The target is a transcriptional regulator from a Chloroflexota bacterium.

Target sequence: MTTGDNPMPTMTEMNSDTRQELIDRLKRIEGQARGIQKMIDDGRDCEQVMTQIAALKAATHALSGEMLEAWTIFCMSHPDRFASPEVAARKMVDLVVKNSR

Starting binder sequence: PLSEEEIREILDEYLKRFEEAKTVDEKIKVIGELVQVFSGYPNVAKVFNTFLYYKLLYQIKDEEEKKKAKEAYEKFRKIIKEFEKANA

Structure prediction before any mutation:
Amino acid sequence: MTTGDNPMPTMTEMNSDTRQELIDRLKRIEGQARGIQKMIDDGRDCEQVMTQIAALKAATHALSGEMLEAWTIFCMSHPDRFASPEVAARKMVDLVVKNSR
Amino acid sequence: PLSEEEIREILDEYLKRFEEAKTVDEKIKVIGELVQVFSGYPNVAKVFNTFLYYKLLYQIKDEEEKKKAKEAYEKFRKIIKEFEKANA
Repeated sequence: MTTGDNPMPTMTEMNSDTRQELIDRLKRIEGQARGIQKMIDDGRDCEQVMTQIAALKAATHALSGEMLEAWTIFCMSHPDRFASPEVAARKMVDLVVKNSR
Repeated sequence: PLSEEEIREILDEYLKRFEEAKTVDEKIKVIGELVQVFSGYPNVAKVFNTFLYYKLLYQIKDEEEKKKAKEAYEKFRKIIKEFEKANA
């Protein structure tokens, strides 16, 4: 049950293809993190490690973008879960601004 | 880099222009301009491309215009994916 007119779906309410894509992205991020652990253990150059950390940040940010896009689709496809279109718009602005970077 | 407040101000401007536009073609143009303005902020572009597409879709009764809007939406999604790669 959503709180007030908050249209926040659970992950089980999301399309199964969408859930699998998010999980697959997380699996890649997991592999990247393990790769960085190995680079550190192997004594790799600090600049090379920092490059991989930057790639991990980018992958995580892209994951949040996929999540936000899926969330927007859900919210716009289920207008009955909002008190009004204005409430939906305000929620979307707040979420994307806080996750813009 | 844009602050949160600057992002909100730009979004408010484009939302106003979207509501003021009279035709589907004009509204699609506004969405495309918003997508370009946020080329450095792909997640913002991604969310608002989707949001405005659905707002537009619910205003349209004509099936040909719905198809045009959907084609524009998918085109903009592809453009945003390219921005994402460029910012990575």

Every structure and every effect on binding described here is computed rather than measured.

The first trial makes the mutation T50N in the binder's third helix, where the threonine rests against the target's T72 and I73. In terms of predicted binding, this is a large step backward from the starting design, which remains the current lead. The variant cannot be placed on the target with confidence. Asparagine is more polar than threonine and lacks its branched shape and methyl group, so it probably fits this partly hydrophobic patch poorly.

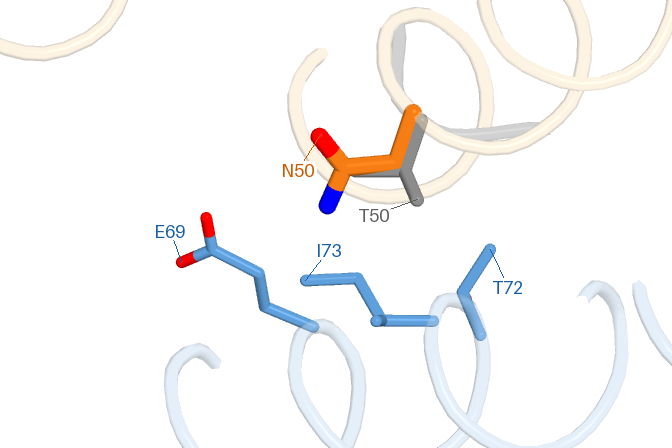
T50N is shown near the target's E69, T72 and I73, with the old side chain in gray, the new one in orange and target residues in blue. Throughout, dashed lines are the polar contacts of just the one model drawn; only those that persist from model to model count as bonds in the text.

The second trial combines F51Y with K70E. The binder's F51 lies against the target's M76, A89 and M92, while its K70 has no lasting contact. The pair is predicted to leave the binder holding the target about as tightly, and is not kept. Tyrosine meets the same partners as phenylalanine and E70 stays out of contact, suggesting that the extra hydroxyl is tolerated but adds little.

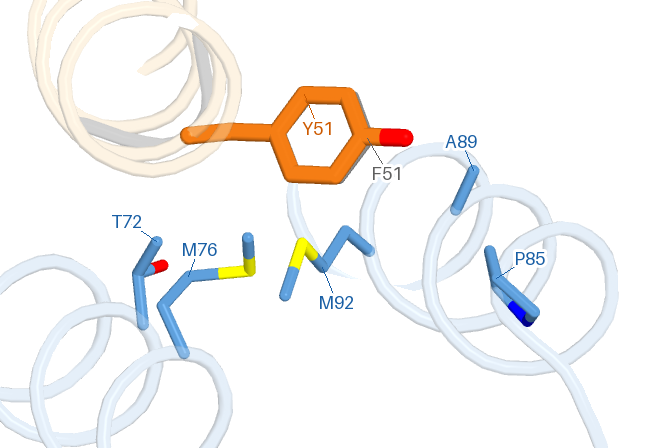
F51Y is shown with the target's T72, M76, P85, A89 and M92.

The third trial, Y41L, changes a binder loop residue that touches the target's S100 and R101 and hydrogen-bonds to R101. Compared with the current lead, the variant shows essentially no change in predicted affinity, and the lead stands. Leucine keeps both neighbors but loses the hydrogen bond, which therefore seems to be worth little.

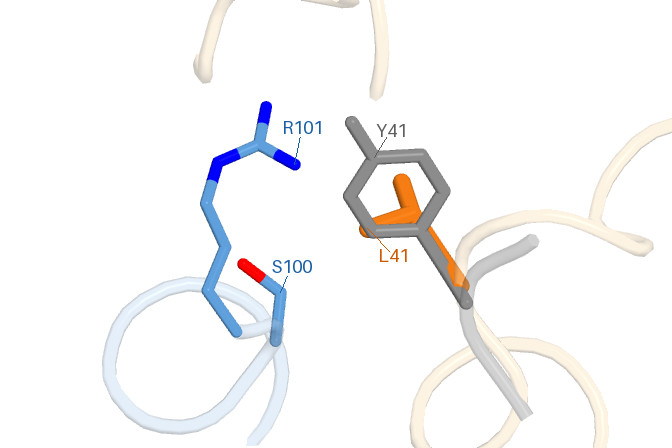
Y41L is shown beside the target's S100 and R101.

The fourth trial pairs E4P with F51V. In the binder's first helix, E4 leans on the target's V97, and F51 again starts against M76, A89 and M92. For predicted binding, the pair is an improvement and becomes the current lead. P4 only grazes the target's V97 and R101, and V51 retains just A89. Meanwhile the binder's V47 reaches M92, Y54 reaches S77 and K55 forms a salt bridge with E86, although V44 and F48 lose V96. A smaller residue at 51 may let the third helix settle differently, but neither mutation is tested alone.

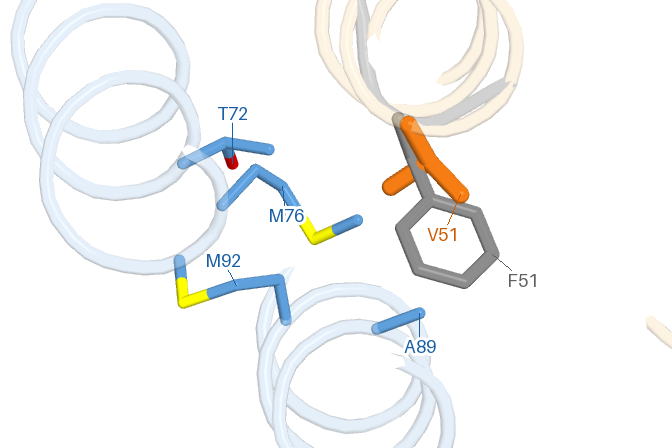
F51V is shown with the target's T72, M76, A89 and M92.

The fifth trial returns to the loop with Y41N, where the tyrosine now only brushes the target's S100. The mutation is expected to make the binder hold the target more tightly, and it joins the current lead. Asparagine touches S100 just as faintly, so the contacts do not explain the gain.

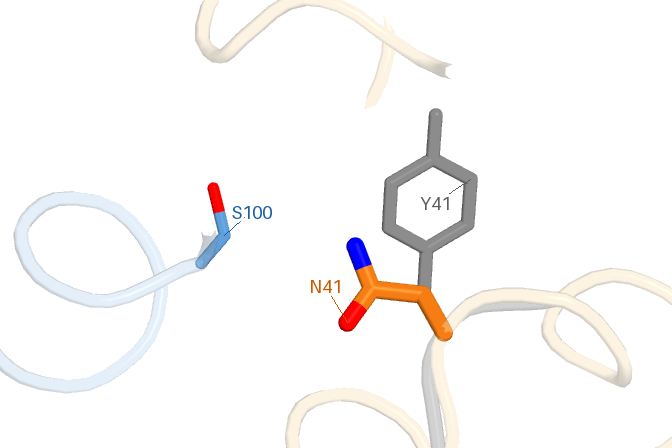
Y41N is shown near the target's S100.

The sixth trial makes P4E and Y58K. In the current lead, P4 sits against the target's V97, and Y58 donates a hydrogen bond to the backbone of the target's M76. The variant shows a loss of predicted affinity and is set aside. E4 still touches V97, but K58 gives up the hydrogen bond and barely reaches the target's P85. The binder's N43 also loses its packing against H61. Removing the tyrosine anchor is a plausible cause, though it is not isolated.

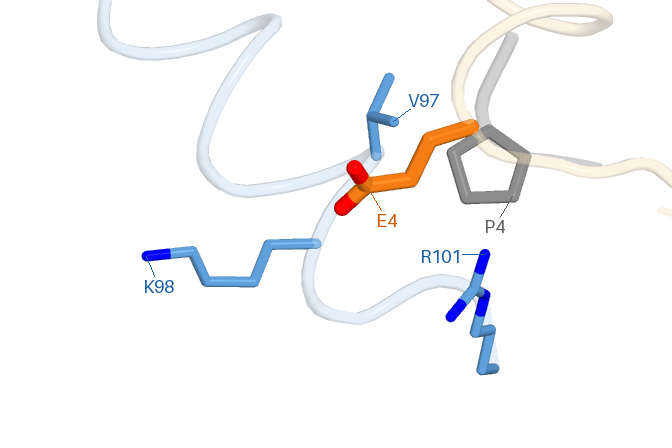
P4E is shown with the target's V97, K98 and R101.

The seventh trial combines R8E and K46R. The binder's R8 forms a salt bridge with the target's D94, touches V97 and lies near the like-charged R90. Its K46 bridges to E66 and rests on G65 and E69. In the predictions, this pair is a step backward from the current lead. E8 trades partners, attracting R90 but facing the negative D94, and R46 adds a salt bridge to E69. Elsewhere the binder loses a hydrogen bond from N43 to H61 and the salt bridge from K81 to E66. The new ion pairs may not repay the disturbance to their neighbors.

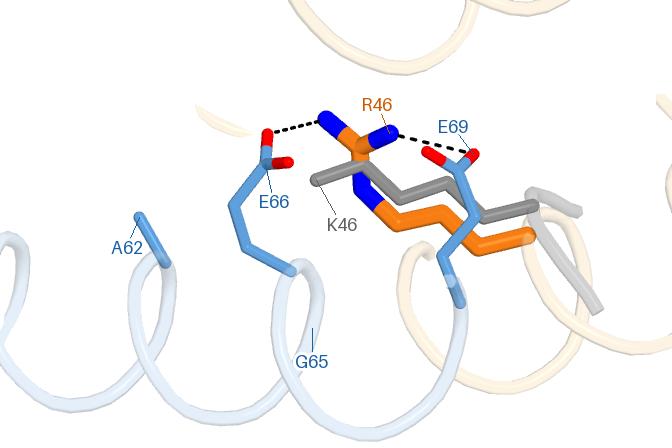
K46R is shown with the target's A62, G65, E66 and E69.

The eighth trial makes R8M and Y54N, replacing the arginine paired with the target's D94 and a tyrosine that covers the target's I73, M76 and S77. The binder is predicted to hold the target far less tightly, and both mutations are dropped. M8 finds the target's A89, R90 and V93 but cannot form a salt bridge, and N54 keeps only M76. Losing the ring's broad coverage probably matters, though the missing charge may contribute too.

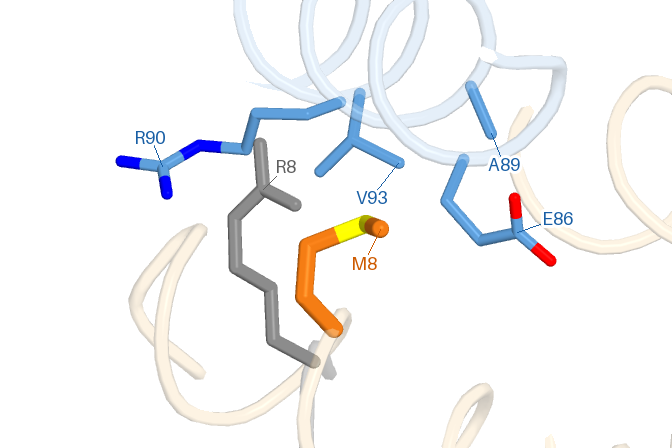
R8M is shown with the target's E86, A89, R90 and V93, with the old binder laid onto the new pose.

The ninth trial joins R8E to T50L, again altering the partner of the target's D94 and the threonine against its T72 and I73. Relative to the current lead, the variant loses predicted affinity. E8 once more pairs with R90 while facing D94. L50 keeps the threonine's contacts and extends to E69, but the binder's N43 loses its hydrogen bonds to H61. The larger leucine may nudge the helix out of position, although R8E has already appeared in a variant that loosens N43.

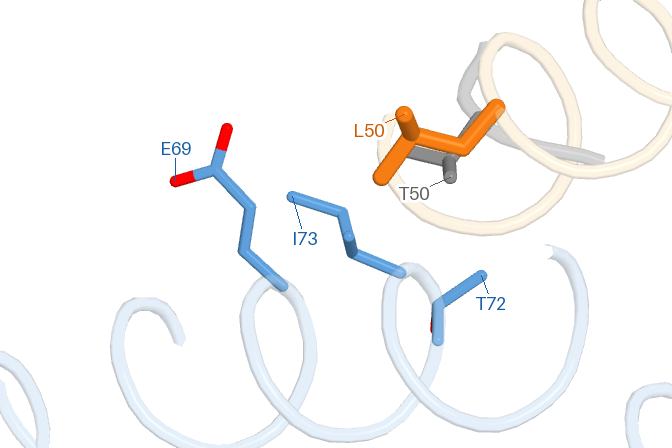
T50L is shown with the target's E69, T72 and I73.

The tenth trial makes P4E and L11Y in the first helix, where P4 touches the target's V97 and L11 touches its V93. In terms of predicted binding, the pair improves on the current lead and replaces it. E4 keeps V97, Y11 spans both V93 and R90, and the binder's D12 gains a salt bridge with R90. An aromatic ring suits a surface formed by a valine and an arginine's long side chain. L11Y is thus the likelier contributor, especially since P4E also appears in the weaker sixth variant, but it is not tested alone.

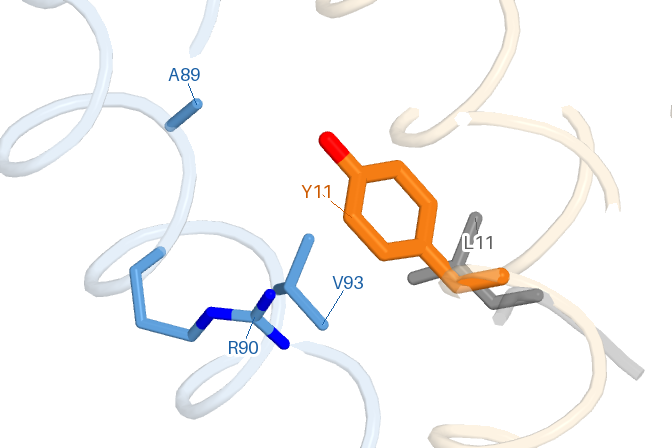
L11Y is shown with the target's A89, R90 and V93.

The eleventh trial combines Y58L with R77N. The binder's Y58 hydrogen-bonds to the target's M76 backbone and rests on P79, while its R77, in the fourth helix, forms a salt bridge with E69. The pair is expected to weaken binding and is not kept. L58 shifts to the target's P85 and has no hydroxyl to offer, and N77 makes only a neutral hydrogen bond to E69. Either loss could account for the result.

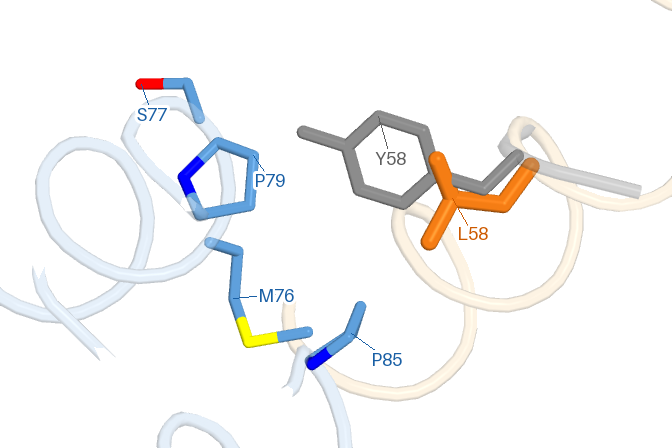
Y58L is shown with the target's M76, S77, P79 and P85.

The twelfth trial makes E4Y and Y73E. The binder's E4 touches the target's V97, and its Y73 skims the target's E69 and I73. Against the current lead, the variant shows lower predicted affinity. Y4 adds contact with the target's R101, whereas E73 has no lasting partner. The contacts offer no clear explanation, though a new negative charge near the target's E69 could be unfavorable.

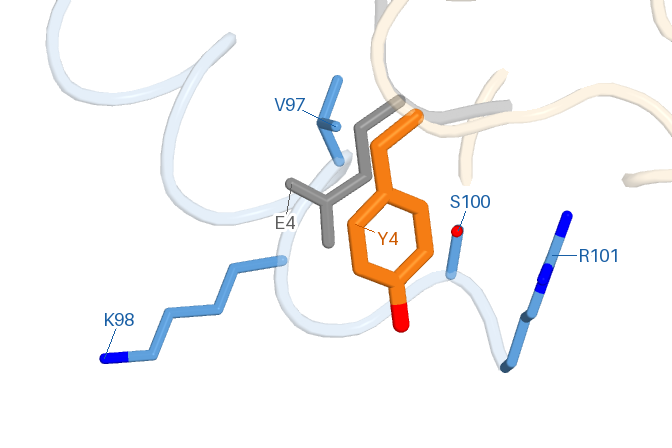
E4Y is shown with the target's V97, K98, S100 and R101.

The thirteenth trial pairs E4D with F48D, changing binder residues that rest on the target's V97 and V93, respectively. For predicted binding, this is a step down from the current lead. D4 keeps V97 and gains a salt bridge with R101, but D48 hardly reaches V93. Placing a carboxylate on a hydrophobic surface probably costs more than the new ion pair returns.

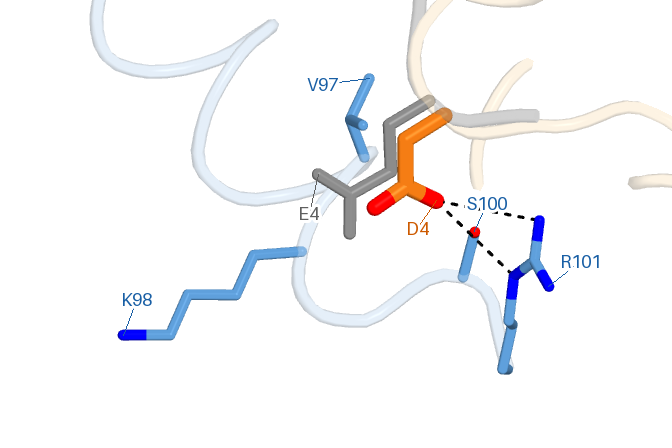
E4D is shown with the target's V97, K98, S100 and R101.

The fourteenth trial makes R8H and D12E, at binder positions that form salt bridges with the target's D94 and R90, respectively. The binder is predicted to hold the target about as tightly, and the current lead stays. H8 hydrogen-bonds to R90 and touches D94 and V97, while E12 preserves its salt bridge and the binder's Y11 slips off R90. The bridge to D94 thus appears replaceable by other polar contacts.

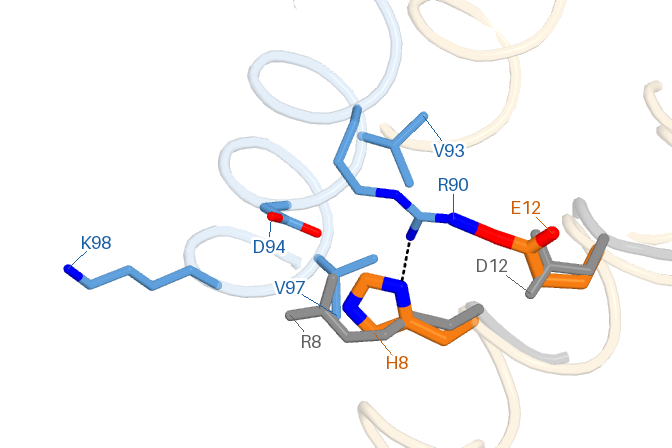
R8H and D12E are shown with the target's R90, V93, D94, V97 and K98.

The fifteenth trial combines N43F and T50M. The binder's N43 hydrogen-bonds to the target's H61 and S64 and sits against G65, while T50 meets T72 and I73. Compared with the current lead, the variant shows a large loss of predicted affinity. No reliable bound arrangement emerges. Phenylalanine cannot reproduce the asparagine's hydrogen bonds, and both new side chains may be too large for their sites.

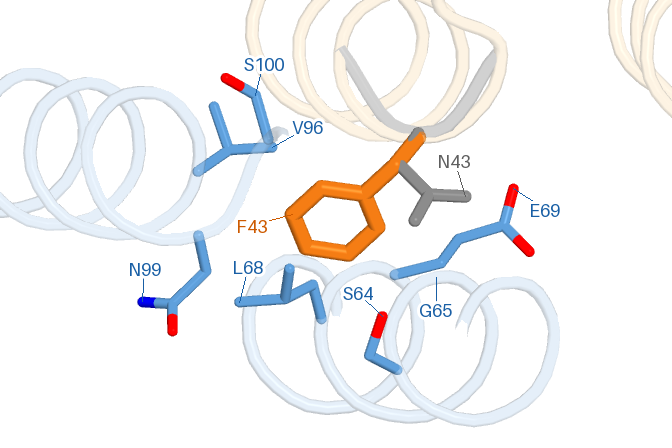
N43F is shown near the target's S64, G65, L68, E69 and V96, with the variant laid onto the earlier design's pose.

The sixteenth trial makes Q36E and T50V. Q36, in the binder's second helix, has no persistent target contact, and T50 rests on the target's T72 and I73. In terms of predicted binding, the pair is neither a gain nor a loss, and is not kept. E36 stays out of contact, and V50 retains both partners. Valine has nearly the shape of threonine, so position 50 seems to need a compact, branched side chain more than a hydroxyl.

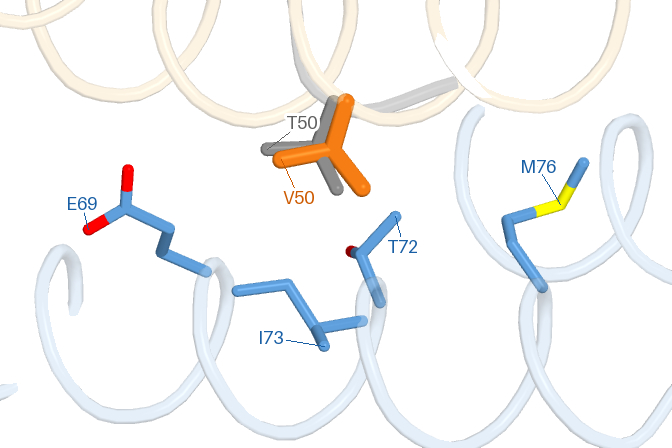
T50V is shown with the target's E69, T72, I73 and M76.

The seventeenth trial pairs F48L with Y54Q. The binder's F48 lies on the target's V93, and Y54 covers I73, M76 and S77. The pair is expected to leave the binder holding the target less tightly. L48 only grazes V93 and Q54 keeps only M76, suggesting that these smaller side chains cannot cover the surface the rings occupy.

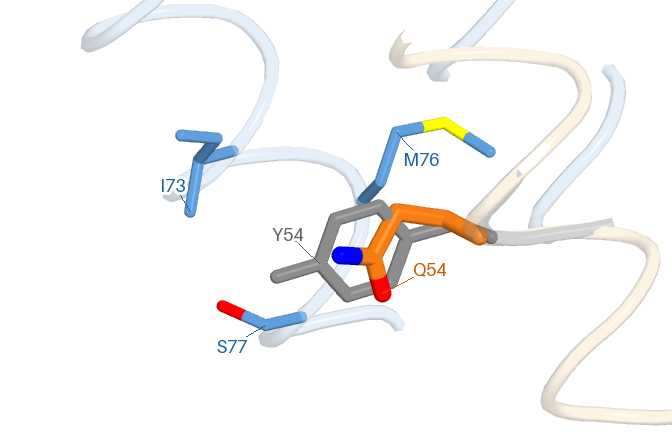
Y54Q is shown with the target's I73, M76 and S77.

The eighteenth trial makes D12P and Y54R, replacing the aspartate paired with the target's R90 and the tyrosine over its I73, M76 and S77. The variant's predicted affinity falls far below that of the current lead. P12 has no steady contact, and the binder's Y11 loses R90 as well. R54 touches M76 and hydrogen-bonds to S77 but leaves I73 uncovered. A proline within the first helix may distort it, compounding the loss of the ring.

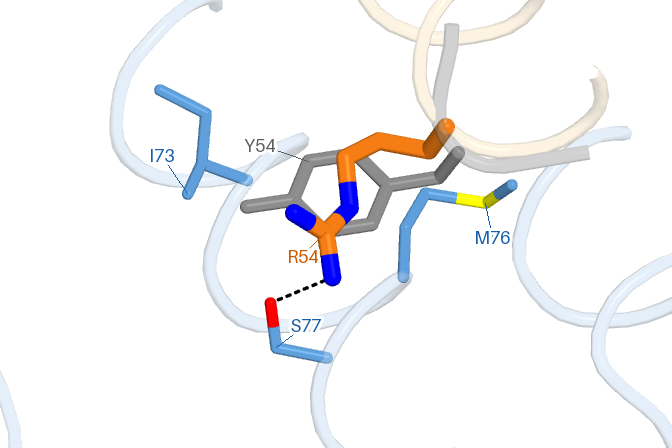
Y54R is shown with the target's I73, M76 and S77.

The nineteenth trial combines K46R and Y73I. The binder's K46 bridges to the target's E66 and touches E69, while its Y73 lightly contacts the target's E69 and I73. In predicted binding, the pair is a step backward from the current lead. R46 bridges to both glutamates and reaches G65, and the new isoleucine has no steady contact. The contacts do not explain the decline, but both mutations revisit positions changed in earlier weaker variants.

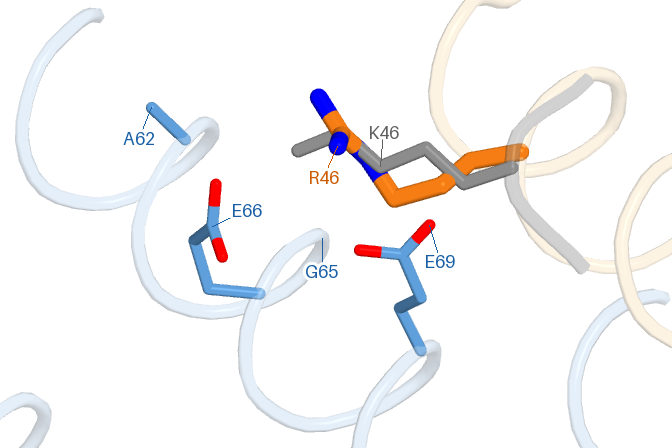
K46R is shown with the target's A62, G65, E66 and E69.

The best design overall comes from the tenth trial. It carries L11Y, Y41N and F51V, with position 4 back to glutamate. Its modelled interface is confident, and it is predicted to bind far better than the starting design.

Final binder sequence: PLSEEEIREIYDEYLKRFEEAKTVDEKIKVIGELVQVFSGNPNVAKVFNTVLYYKLLYQIKDEEEKKKAKEAYEKFRKIIKEFEKANA

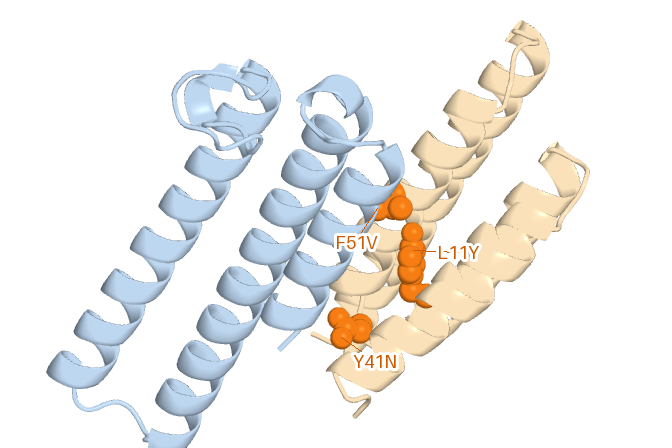
The final complex is shown with the target in pale blue, the binder in pale orange and the side chains that differ from the start as orange spheres.

The predictions favor a binder whose third helix fits closely against the target's largely hydrophobic surface. Position 50 needs a compact, branched residue, threonine or valine, against the target's T72 and I73. The best design has small valines at 47 and 51, facing the target's L68, M92, V96 and A89, with aromatic rings at 48 on V93 and at 54 over I73, M76 and S77. Hydrogen bonds hold either end of this stretch, from the binder's N43 to H61 and S64 and from its Y58 to the M76 backbone. Asparagine is favored in the loop at 41, for reasons the contacts do not reveal.

In the first helix, the favored arrangement sets the binder's E4 and I7 against V97, Y11 across R90 and V93, an acidic residue at 12 beside R90, and arginine or histidine at 8 near D94. The binder's K46, K81, R77 and K55 complement the target's acidic E66, E69 and E86.

The predictions disfavor asparagine at 50. With less certainty, since the mutations come in pairs, they also disfavor bulk at 43 or 50, replacing the rings at 48, 54, 58 or 73, glutamate at 8, arginine at 46 and proline at 12. Extra salt bridges repeatedly appear in variants predicted to bind less well, so they are best not pursued at the expense of close packing and existing hydrogen bonds.